# Mutating a helical minibinder against a PilZ domain protein

The target was a PilZ domain-containing protein from Nitrospirota, and the sequence used may represent just one domain of it. The binding site spanned a set of strands, their neighbouring loops and a helix near the C-terminus that carried aromatic side chains.

Target sequence: MERARNGQTFRTRAREDSRHAERIAYTCPVSFTGEIPSQPHQGEGLTKDISVTGLKIVSTQPVTRGTLLTLSLALPDGHPPLRIYSAHVVWVSGVHFSVRFMHLSREHRKRILSFVLRNIGKEAMNDHWSRFKIA

Starting sequence of the 64-residue minibinder: QKETLEELEDRLIAKMARVILRKFMKGNGLFKRKGAFTEEIEELFEKLSEEAAREVEDFKKRNQ

Nothing here rests on binding measurements; every structure and every effect was computed.

In the starting model, the binder's first helix ran across the target from Ile134 and Phe132 to Leu46 and Pro29. Its third helix lay against target His128, Arg131 and Phe132, and the second helix and a loop linked the two.

## 1. Ile13 to Leu

Changing binder Ile13 to Leu was predicted to diminish binding. From the first helix, the isoleucine had nestled among target Val58, Val95, Trp129, Phe132 and Ile134, whereas the mutant could not be placed reliably. Leucine is equally large and also nonpolar, so the position of the branch probably mattered.

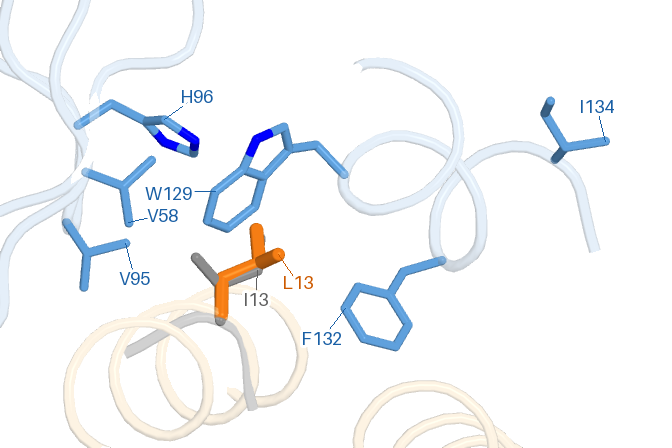
Binder Ile13 to Leu, with the old side chain in gray, the new one in orange, and target residues including Val58, Val95, Trp129 and Phe132 in blue. The close-ups each come from a single predicted structure, whose polar contacts are dashed; the text counts only contacts that most of the models share.

## 2. Phe45 to Met

Mutating binder Phe45 to Met also diminished predicted binding. This third-helix ring had rested against target Thr27, Leu46, His128 and Trp129, and without it the binder's placement was uncertain. A slim, flexible methionine may have covered that surface less well.

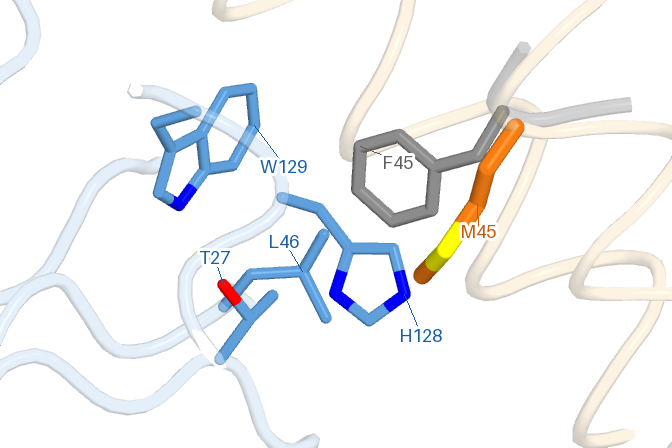
Binder Phe45 to Met beside target Thr27, Leu46, His128 and Trp129.

## 3. Ala17 to Ile and Arg33 to His

Together, binder Ala17 to Ile and Arg33 to His were predicted to diminish binding sharply. Ala17 in the first helix had sat against target Leu46, while Arg33 in the second only grazed target Gly78. No dependable complex emerged. Crowding at position 17 was plausible, but neither mutation was tried alone.

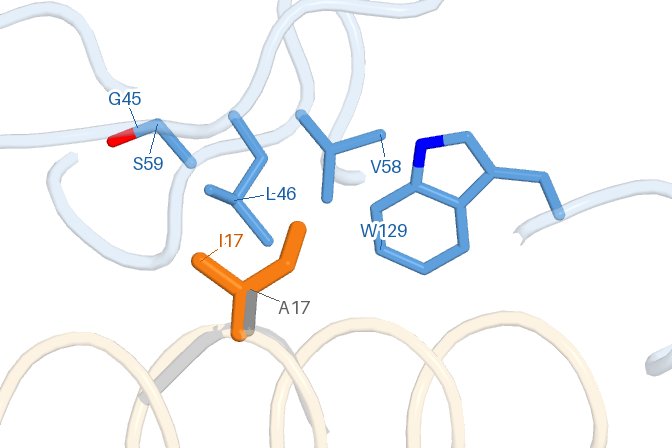
Binder Ala17 to Ile, overlaid on the earlier pose, near target Leu46, Val58 and Trp129.

## 4. Leu21 to Arg and Phe37 to Ile

Pairing binder Leu21 to Arg with Phe37 to Ile greatly diminished computed binding. Leu21 in the first helix had covered target Pro29, Glu44, Gly45 and Leu46, and Phe37 in the loop had met target Thr27, Pro29 and His128. The mutant found no convincing fit, perhaps because of a buried charge, the missing ring or both.

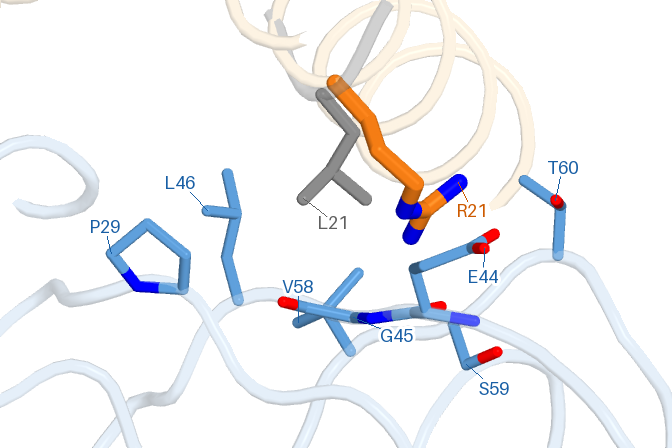
Binder Leu21 to Arg, superposed on the earlier pose, near target Pro29, Glu44, Gly45 and Leu46.

## 5. Gly35 to Ile

Binder Gly35 to Ile was predicted to diminish binding severely. This loop glycine had only brushed target Pro29, Ala74, Leu75 and Pro76, so lost contacts hardly explained the mutant's uncertain placement. The loop may have needed glycine's backbone freedom, or lacked room for a side chain.

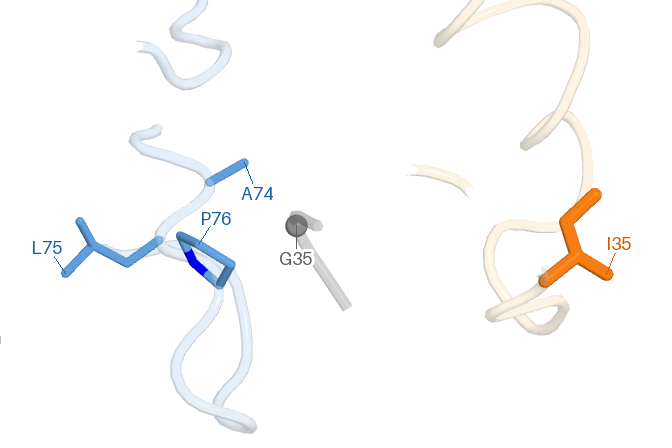
Binder Gly35 to Ile, laid over the earlier pose, beside target Ala74, Leu75 and Pro76.

## 6. Leu21 to Glu

With binder Leu21 changed to Glu, predicted binding was greatly diminished. The leucine's contacts with target Pro29 and Glu44 through Leu46 gave way to an ill-defined complex. A carboxylate here would probably have had to shed water while facing the like charge of target Glu44.

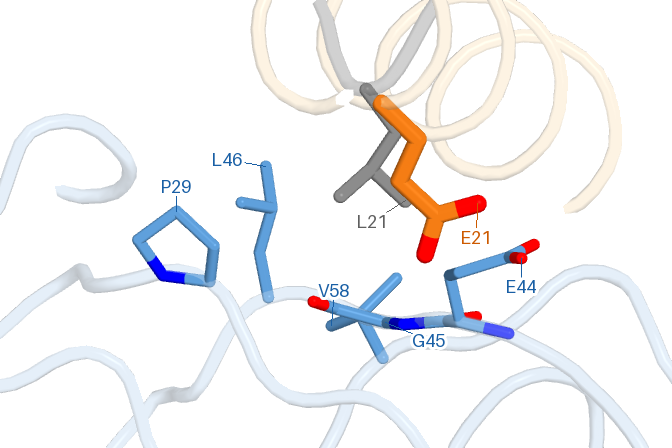
Binder Leu21 to Glu, overlaid on the earlier pose, with target Pro29, Glu44, Gly45 and Leu46.

## 7. Leu12 to Trp and Ser49 to Trp

Binder Leu12 to Trp and Ser49 to Trp were jointly predicted to diminish binding steeply. Leu12 had lightly touched target Phe132, and Ser49 had skimmed target Arg131 and Phe132. The mutant could not be positioned with confidence. Two bulky indoles may have overfilled this region, though either alone could have been responsible.

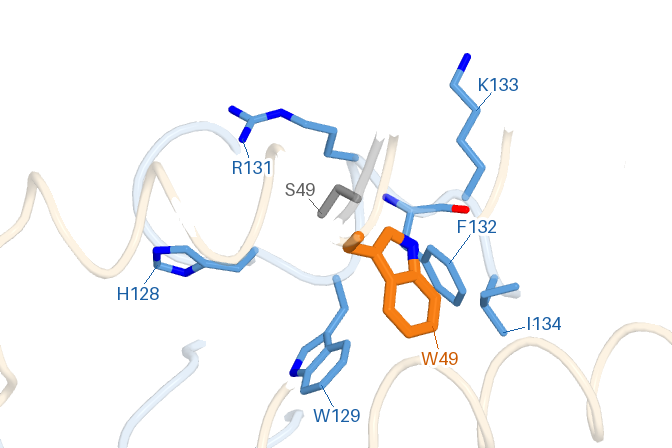
Binder Ser49 to Trp, superposed on the earlier pose, near target His128, Trp129, Arg131 and Phe132.

## 8. Glu42 to Leu

Changing binder Glu42 to Leu diminished modelled binding. The third-helix glutamate had both leaned on target His128 and hydrogen-bonded to it. Leucine cannot make that bond, which may explain why the mutant had no well-defined bound position.

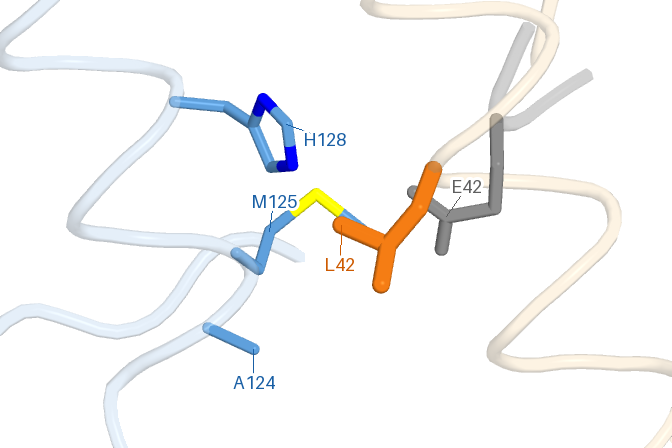
Binder Glu42 to Leu beside target Ala124, Met125 and His128.

## 9. Phe24 to Lys

Binder Phe24 to Lys was predicted to diminish binding strongly. The first-helix ring had lain against target Pro29, and the lysine mutant yielded no trustworthy arrangement. Proline offers a nonpolar face, probably a poor neighbour for a charged amine.

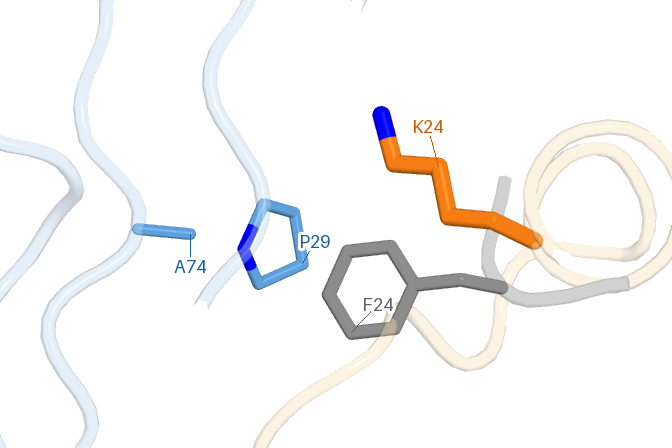
Binder Phe24 to Lys, laid over the earlier pose, near target Pro29 and Ala74.

## 10. Leu21 to Asp

Mutating binder Leu21 to Asp greatly diminished predicted binding. No reliable pose replaced the leucine's fit over target Pro29 and Glu44 through Leu46. Short and long acidic side chains had now both fared badly, as had arginine in a double mutant, suggesting that the position disfavored charge.

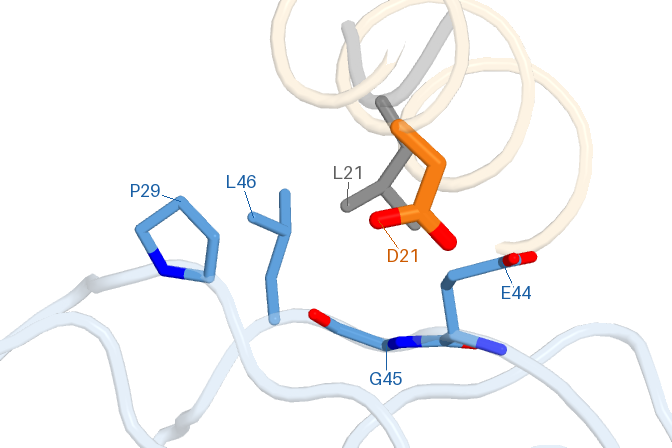
Binder Leu21 to Asp, overlaid on the earlier pose, beside target Pro29, Glu44, Gly45 and Leu46.

## 11. Glu42 to Ile

Binder Glu42 to Ile was predicted to diminish binding drastically, leaving the starting sequence still the best design so far. Like leucine, isoleucine could not hydrogen-bond to target His128, and the complex was again uncertain. Its beta branch suits a helix less well, which may have added to the cost.

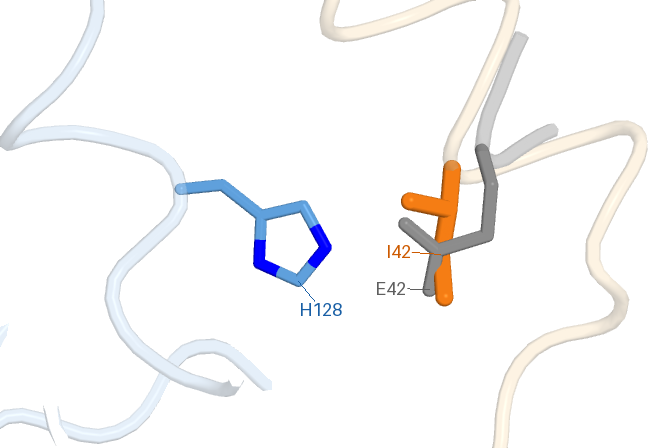
Binder Glu42 to Ile, superposed on the earlier pose, next to target His128.

## 12. Glu9 to Gln

Binder Glu9 to Gln was predicted to boost binding, and this mutant became the best design so far. The first-helix glutamate had pressed against target Ile134, whereas glutamine only grazed Ile134 and Ala135. Lighter contact did not explain the gain, but removing a negative charge beside the target's C-terminus may have helped.

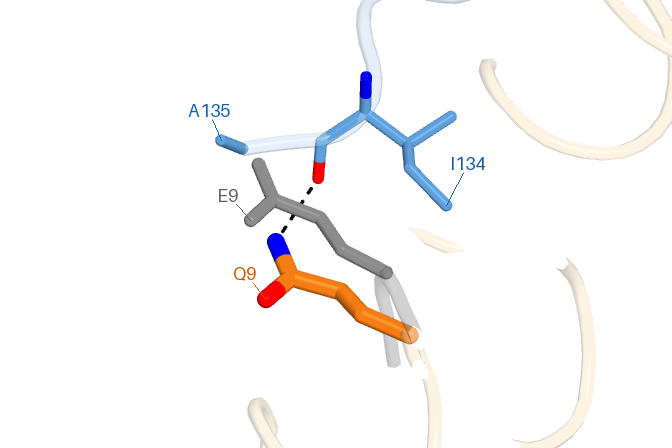
Binder Glu9 to Gln beside target Ile134 and Ala135.

## 13. Phe24 to Ile and Lys34 to Tyr

Added to the Gln9 design, binder Phe24 to Ile and Lys34 to Tyr boosted predicted binding, and both were kept. Ile24 stayed nonpolar but touched target Pro29 more lightly than the ring had. In the second helix, Lys34 had lacked any lasting contact, whereas Tyr34 just reached target Leu75, Pro76 and Asp77.

Relative to the Gln9 design, binder Phe37 gained contact with target Pro29, and binder Phe45 with target Thr27. Binder Leu21 lost its contact with target Pro29, and binder Phe45 and Ser49 lost theirs with target Phe132. The binder seemed to have resettled, and neither mutation could be credited alone.

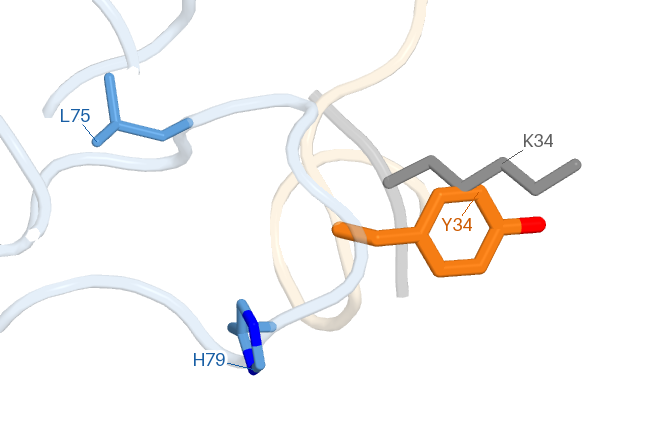
Binder Lys34 to Tyr near target Leu75 and His79.

## 14. Met16 to Phe

Against the best design so far, binder Met16 to Phe was predicted to diminish binding, and it was dropped. Methionine had reached from the first helix to target Trp129 and Phe132, but the ring met only Phe132. Binder Ile13 also lost target Phe132, and binder Phe45 lost target Thr27. New contacts from binder Phe37 to target Leu46 and binder Ser49 to target Phe132 apparently did not compensate. A flexible chain probably fitted these aromatics better than a rigid ring.

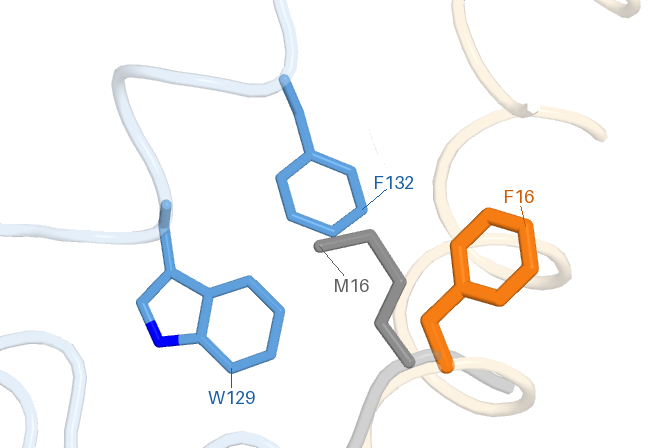
Binder Met16 to Phe beside target Trp129 and Phe132.

## 15. Ile13 to Phe

Changing binder Ile13 to Phe sharply diminished computed binding, so it was not retained. In the best design so far, the isoleucine had fitted against target Val58, Trp129 and Phe132, while the mutant had no credible placement. Taken with the leucine result, this suggested a pocket that selected for shape as well as hydrophobicity.

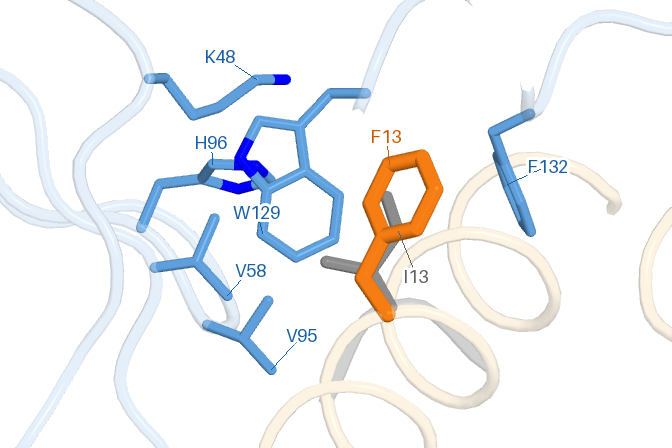
Binder Ile13 to Phe, laid over the earlier pose, among target Val58, Val95, Trp129 and Phe132.

## 16. Phe31 to Ala

Binder Phe31 to Ala was predicted to boost binding and was carried forward. The second-helix ring had lain on target Pro29, Val30 and Ser31, whereas alanine only brushed Pro29 and Ala74. Meanwhile, binder Tyr34 came to rest against target His79. Removing bulk may have let this helix settle better against the target's loop.

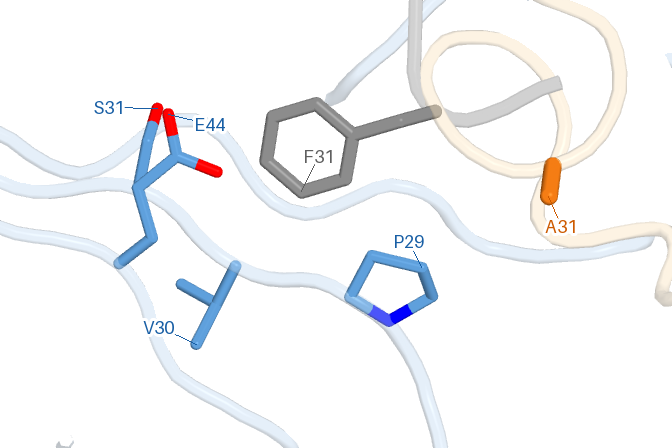
Binder Phe31 to Ala near target Pro29, Val30, Ser31 and Glu44.

## The final design and what the target wanted

The best design overall combined Glu9 to Gln, Phe24 to Ile, Phe31 to Ala and Lys34 to Tyr. Together they were predicted to boost binding greatly over the start, with a confidently modelled interface.

Final sequence: QKETLEELQDRLIAKMARVILRKIMKGNGLAKRYGAFTEEIEELFEKLSEEAAREVEDFKKRNQ

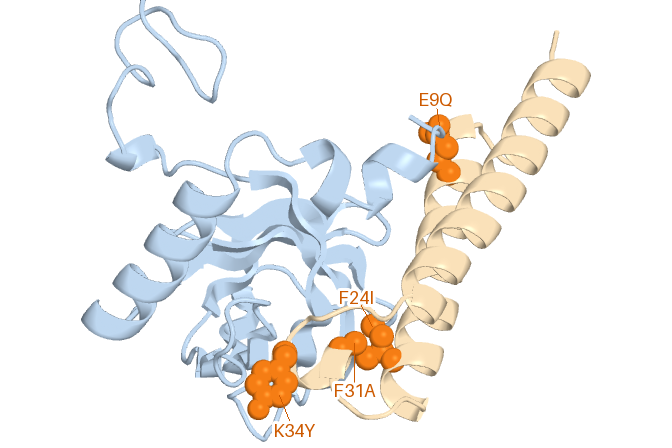
The whole final complex, with the target in pale blue, the binder in pale orange and side chains that differ from the start as orange spheres.

The predictions favored a closely fitted nonpolar face on the binder's first helix: beta-branched Ile13 among target Val58, Val95, Trp129 and Phe132, flexible Met16 against the same aromatics, and Leu21 over target Glu44 through Leu46. They also favored a ring at binder position 45, against target Thr27 and His128. Binder Phe37 shared that patch, though it was never changed alone. Binder Glu42 supplied the polar anchor, with a hydrogen bond to target His128 and, in the final model, a salt bridge to target Arg131.

Around this core, the predictions favored a binder with neutral Gln9, small Ala31, glycine at 35, and Ile24 paired with Tyr34. They disfavored charge at 21, lysine at 24, aliphatic replacements at 42, leucine at 13 and phenylalanine at 13 or 16. Extra bulk at 12, 17 and 49 also looked worth avoiding, although that evidence came only from double mutants.